# A nanobody against the helical face of Cmr5

The site on Cmr5, a CRISPR type III-B/RAMP module-associated protein from Chloroflexota, poses a mixed chemical problem. Its helices present tyrosines and small alanines among glutamines and charged residues, so a binder has to cover nonpolar surface while accommodating the polar groups beside it. All structures and changes in binding described here were computed, not measured.

Target sequence: MNPEHNLDYLAAQHAQAIVQSLKADPKKAENTLTKTLGVLQENGVYACFLYLYAREGETGESIVAKMLELFKSLQFPETPNASKKDEVLKYVAEKITADPPRLLLAKEALEQMLIYARYSAKAAQ

Starting nanobody: QVQLQESGGGLVQAGGSLRLSCAASGNDFINYNMGWYRQAPGKERELVASIFIGGLANYADSVKGRFTISRDNAKNTVYLQMNSLKPEDTAVYYCAAVLLSEIRRRPPDDVGFDYWGQGTQVTVSS

Numbering runs sequentially along each chain, without an antibody numbering scheme. Each mutant was made from, and compared with, the best design at that point, called the parent.

## The CDR loops across the helices

The first mutant changed binder arginine 104 to tyrosine, and honestly, it looked like a large step backward in predicted binding. The arginine, in CDR3, had lain against target Gln112, Ile115 and Tyr116. With tyrosine, no reliable complex emerged, suggesting that a rigid ring could not stand in for a long, flexible, charged side chain.

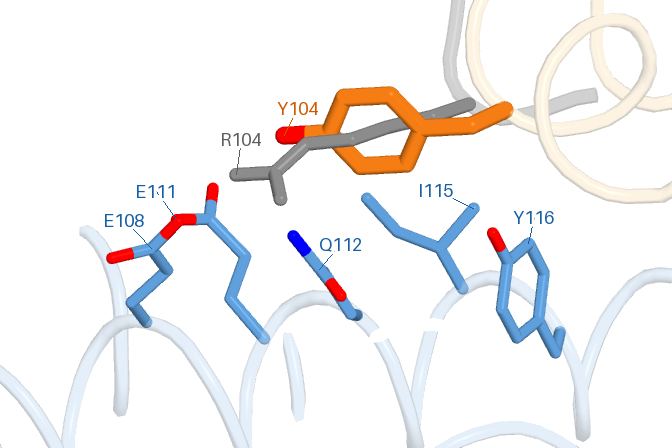
Arginine 104 to tyrosine near target Gln112, Ile115 and Tyr116, with the old side chain gray, the new one orange and target residues blue. In every panel, a dashed line is a polar contact in that particular model; only those that persist from model to model count as bonds in the text.

Changing glycine 55 to leucine and leucine 100 to phenylalanine likely made a much looser binder, according to the prediction. In CDR2, the Gly55 backbone had hydrogen-bonded to target Gln16, while Leu100 in CDR3 had rested on target Ala12 and Tyr116. The mutant could not be placed with confidence. Either added bulk might have crowded the interface.

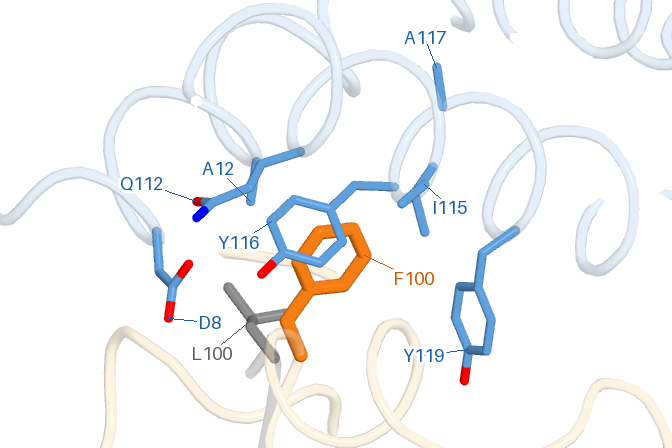
Leucine 100 to phenylalanine, laid onto the parent's pose, near target Ala12 and Tyr116.

## CDR1, CDR2 and the N-terminal helix

With aspartate 28 to leucine and isoleucine 30 to arginine, predicted affinity was higher than the parent's. Asp28 had made no lasting contact, whereas leucine lay against target His5. Arg30 kept the isoleucine's contact with target Tyr9, reached Met1 and hydrogen-bonded to Asn6. Binder Asn31 also gained a hydrogen bond to the target's His5 backbone. CDR1 seemed to engage the N-terminus more fully, though neither substitution could be credited alone. Both were carried forward.

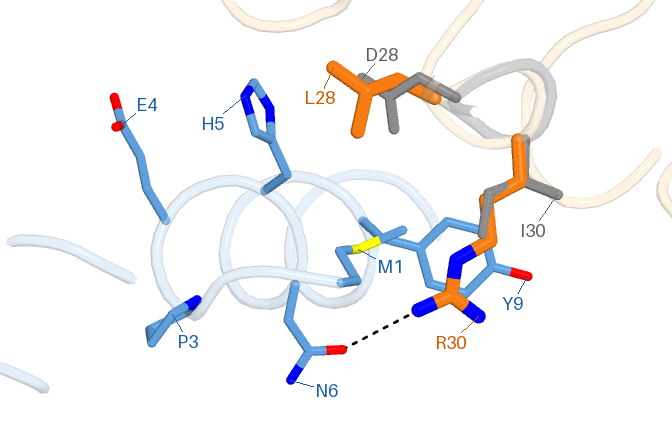
Aspartate 28 to leucine and isoleucine 30 to arginine beside target Met1, His5, Asn6 and Tyr9.

Returning leucine 28 to aspartate while changing isoleucine 53 to proline looked like a major setback in the model. The contact with target His5 disappeared. Ile53 had covered target Tyr9 and Ala12, but proline only grazed Tyr9. Binder Arg30 also left that tyrosine, Asn31 lost its hydrogen bond, and Phe52 shifted toward target Ala12 and Tyr116. The disturbance evidently spread through both loops.

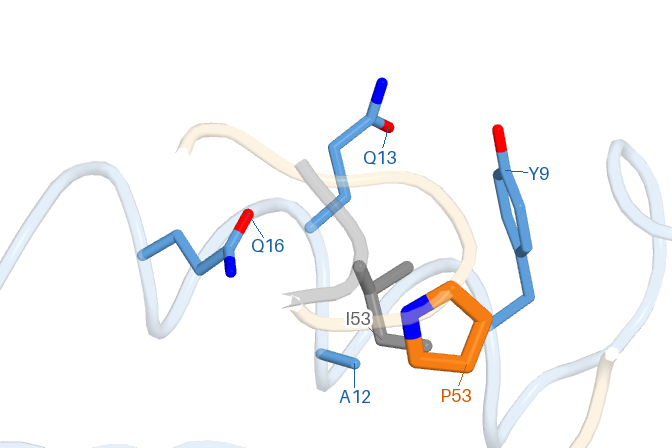
Isoleucine 53 to proline beside target Tyr9 and Ala12.

Isoleucine 53 to valine, on its own, was predicted to make a tighter binder. Valine covered the same target residues, Tyr9 and Ala12, and a salt bridge between binder Asp109 and target Lys122 was lost. The smaller branched side chain may have fitted more comfortably, but the contacts did not explain the gain. This mutant became the parent.

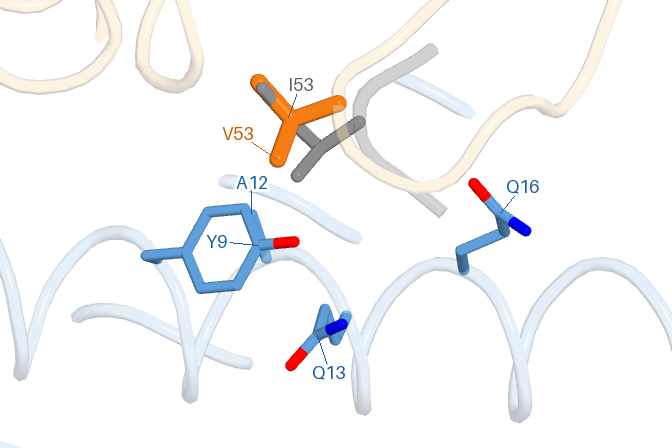
Isoleucine 53 to valine beside target Tyr9 and Ala12.

## CDR3 and the C-terminal helix

For alanine 57 to threonine with aspartate 110 to tyrosine, computed affinity rose over the parent's. Neither residue at position 57 had a persistent target contact. Asp110 had only brushed target Tyr119, whereas tyrosine packed against it, and binder Pro108 traded packing on target Arg118 for a backbone hydrogen bond. Contact between the aromatic side chains was a plausible explanation, though untested in isolation. Both substitutions were kept.

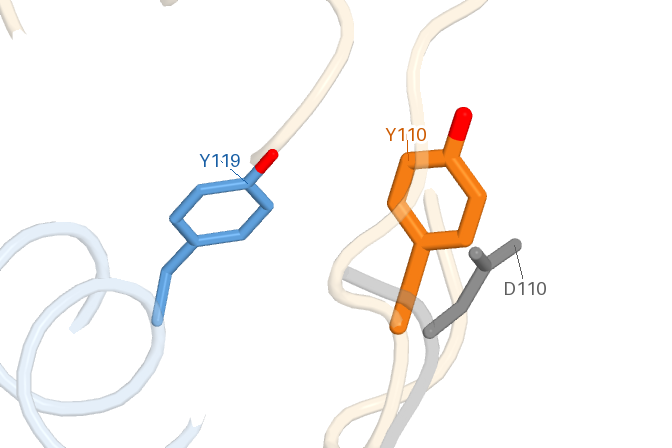
Aspartate 110 to tyrosine beside target Tyr119.

The mutant with valine 98 to leucine and arginine 104 to histidine looked like a large step backward in predicted binding. By now, the parent's Arg104 formed salt bridges with target Glu4 and Asp8 and a hydrogen bond to Tyr116, in addition to its packing. Histidine, shorter and mostly neutral, retained only the contact with target Ile115. Leu98 packed on target Tyr119, which valine had scarcely reached, but apparently could not compensate.

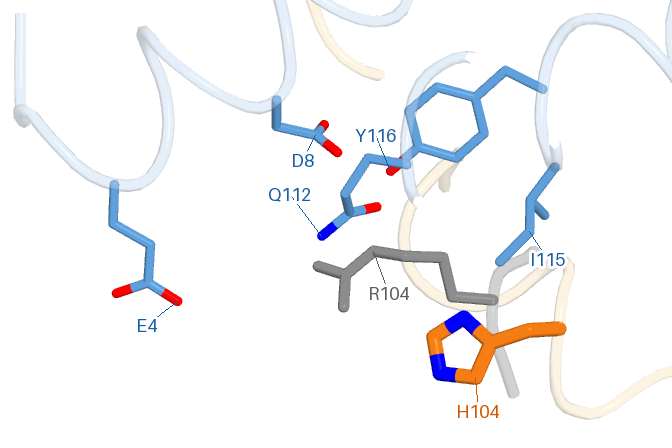
Arginine 104 to histidine among target Glu4, Asp8, Gln112, Ile115 and Tyr116.

Isoleucine 103 to methionine with arginine 104 to leucine was expected to loosen binding greatly. Ile103 had sat against target Tyr116 and Tyr119, and the mutant yielded no dependable pose. Leucine could offer hydrocarbon to target Ile115 but no charge to Glu4 or Asp8. That was a probable cause, although methionine may have contributed.

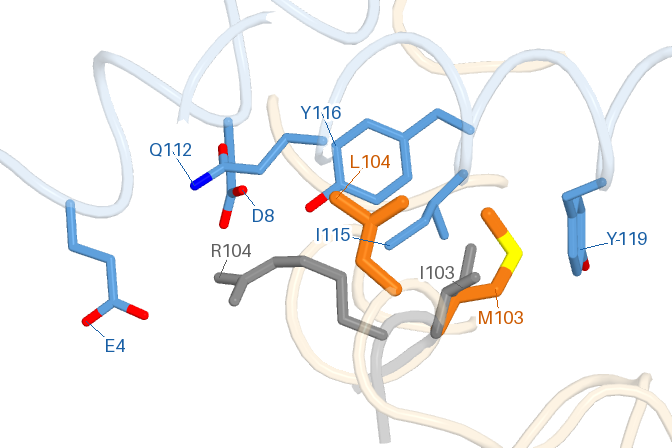
Isoleucine 103 to methionine and arginine 104 to leucine, laid onto the parent's pose, near target Glu4, Asp8, Ile115, Tyr116 and Tyr119.

With arginine 104 to asparagine and proline 108 to tyrosine, modelled affinity fell far below the parent's. Asparagine made no salt bridges and only skimmed target Gln112, Ile115 and Tyr116. Tyr108 kept the backbone hydrogen bond to target Arg118 and added packing there, but binder Tyr110 came away from target Tyr119. Polarity without reach or charge seemed insufficient at position 104.

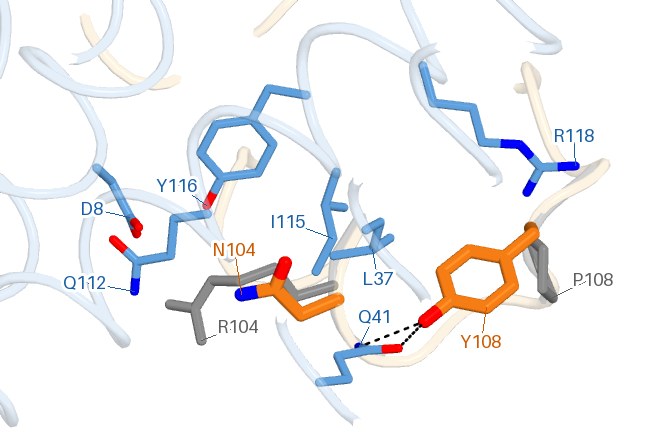
Arginine 104 to asparagine and proline 108 to tyrosine near target Gln112, Ile115, Tyr116 and Arg118.

## The seam between the helices and its edges

Arginine 30 to methionine with leucine 100 to isoleucine looked like a step backward in the prediction. Methionine stayed on target Tyr9 but gave up Met1 and the hydrogen bond to Asn6. Isoleucine still touched target Asp8 and Tyr116, yet lost leucine's contact with Ala12 and its backbone hydrogen bond to Tyr116. Binder Arg104 also lost its salt bridge to target Glu4. Either the missing polar tip at 30 or the altered branching at 100 could have been responsible.

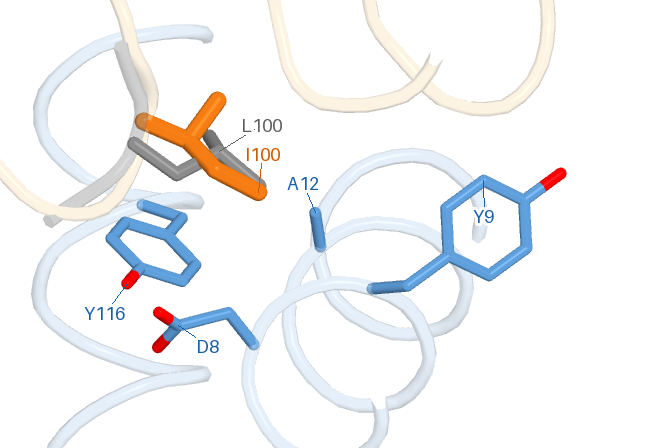
Leucine 100 to isoleucine among target Asp8, Tyr9, Ala12 and Tyr116.

Phenylalanine 52 to tyrosine with aspartate 109 to leucine was computed to make a far looser binder. Phe52 had nestled among target Gln16, Tyr119, Ser120 and Ala123, while Asp109 had hardly met Lys122. No convincing complex was found. An added hydroxyl may have been hard to fit in that surrounded position, but the leucine could not be ruled out.

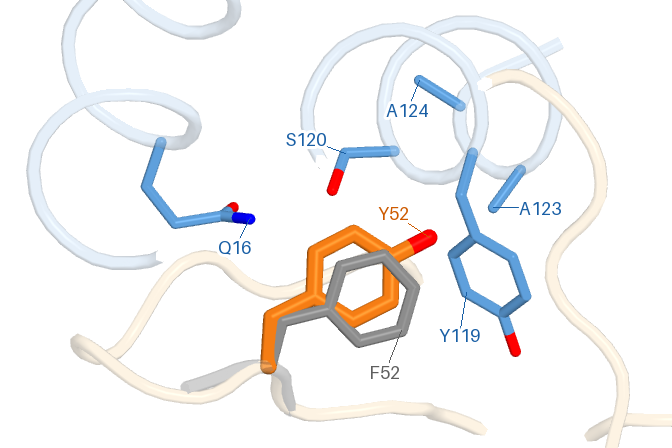
Phenylalanine 52 to tyrosine, laid onto the parent's pose, among target Gln16, Tyr119, Ser120 and Ala123.

For serine 101 to arginine with glycine 112 to tyrosine, predicted affinity was much lower than the parent's. Ser101 had lightly touched target His5, Asp8 and Tyr116, and the backbone of binder Gly112 had hydrogen-bonded to target Tyr119. The mutant's placement was uncertain. Both substitutions put large side chains where small ones had approached the target, so crowding was plausible at either.

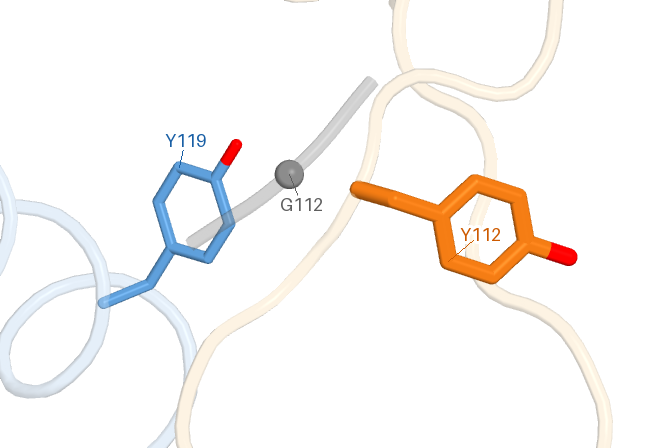
Glycine 112 to tyrosine, laid onto the parent's pose, beside target Tyr119.

Honestly, the asparagine 58 to phenylalanine mutant looked like a severe setback for modelled binding. Asn58 had sat at the edge of the site, just reaching target Ala123 and Ala124. Phenylalanine packed on target Ser120, but with the nanobody in a different pose, suggesting that the original arrangement did not readily accept the ring.

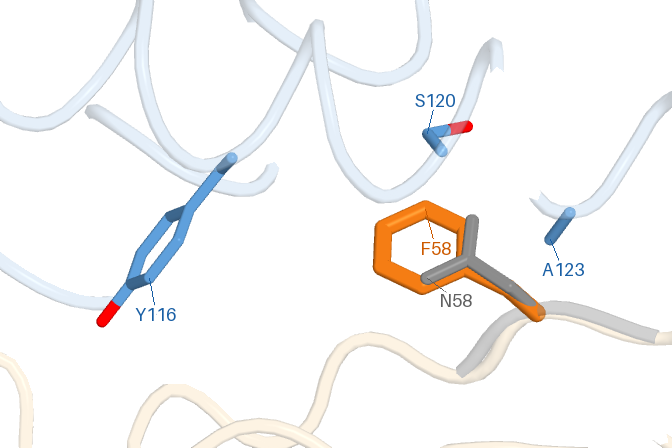
Asparagine 58 to phenylalanine, with the parent laid onto the new pose, near target Tyr116, Ser120 and Ala123.

Valine 53 to proline with proline 108 to leucine was predicted to loosen binding. Pro53 held target Tyr9 but lost Ala12, and binder Phe52 shifted as it had in the earlier proline mutant. Leu108 added packing on target Leu37 and Arg118, while binder Val111 lost its backbone hydrogen bond to target Tyr119. The recurring shift hinted that proline reshaped CDR2, although it was never tested alone.

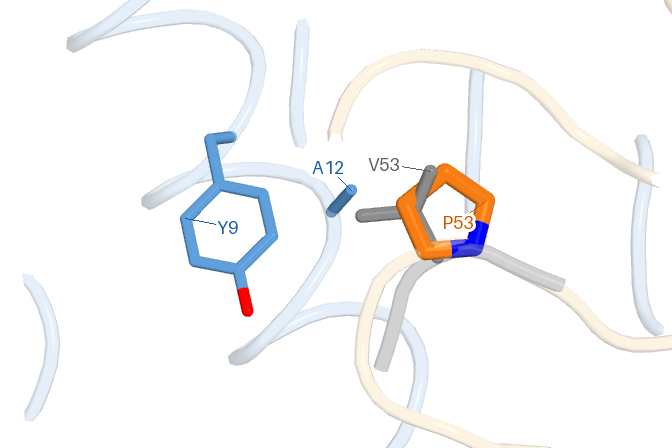
Valine 53 to proline beside target Tyr9 and Ala12.

## The charged flanks

With leucine 56 to glutamine and arginine 104 to aspartate, expected affinity dropped sharply, and no trustworthy pose remained. Leu56 had covered target Gln16 and Val19, and glutamine made that patch more polar. In the parent's pose, aspartate would have brought negative charge to the region near target Glu4 and Asp8. Both changes were plausible liabilities.

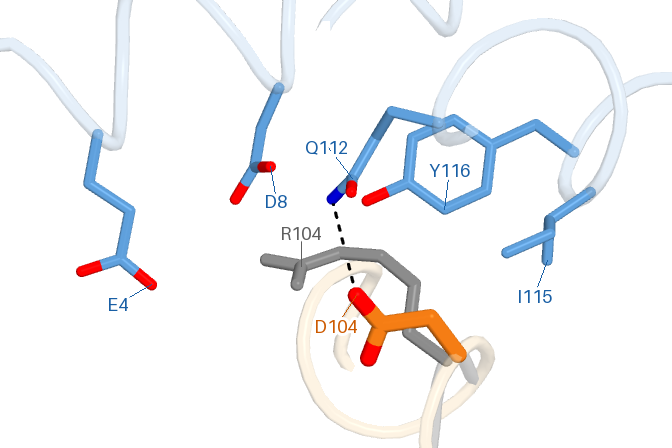
Arginine 104 to aspartate, with target Glu4, Asp8, Gln112, Ile115 and Tyr116.

The aspartate 109 to glutamine mutant looked like a step backward in computed binding. Both side chains made only glancing contact with target Lys122. However, binder Pro108 exchanged its hydrogen bond to target Arg118 for packing, and Tyr110 left target Tyr119. Aspartate may have helped shape the loop or supplied a loose attraction to the lysine.

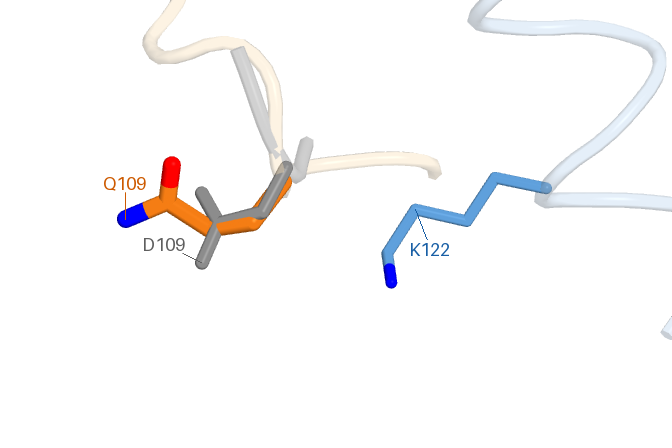
Aspartate 109 to glutamine beside target Lys122.

## The whole interface

The best design carried aspartate 28 to leucine, isoleucine 30 to arginine, isoleucine 53 to valine, alanine 57 to threonine and aspartate 110 to tyrosine. It was predicted to bind far better than the starting nanobody, with a confidently modelled interface.

Final nanobody: QVQLQESGGGLVQAGGSLRLSCAASGNLFRNYNMGWYRQAPGKERELVASIFVGGLTNYADSVKGRFTISRDNAKNTVYLQMNSLKPEDTAVYYCAAVLLSEIRRRPPDYVGFDYWGQGTQVTVSS

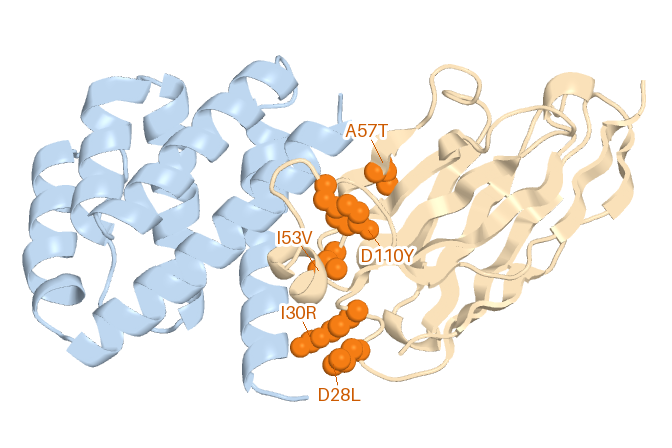
The final complex, with the target pale blue, the binder pale orange and side chains that differ from the start as orange spheres.

The predictions favored arginine at binder position 104, with a long stem for target Gln112, Ile115 and Tyr116 and a positive tip for Glu4 and Asp8. Every mutant that replaced it fared far worse, though only tyrosine was tried alone. Around it, they favored a nonpolar core of binder Phe52, Val53, Leu56, Leu100 and Ile103. At the edges, they favored Leu28 with Arg30 on the target's N-terminus, and Asp109 beside a Tyr110 that packed on target Tyr119, where binder Val111 and Gly112 made backbone hydrogen bonds. Thr57 had no evident role.

The predictions argued against phenylalanine at 58 and glutamine at 109. Less directly, from paired substitutions, they argued against proline at 53, a hydroxyl on Phe52, reshaping Leu100, and bulk at 55, 101 or 112. New packing was favored only when the central contacts survived.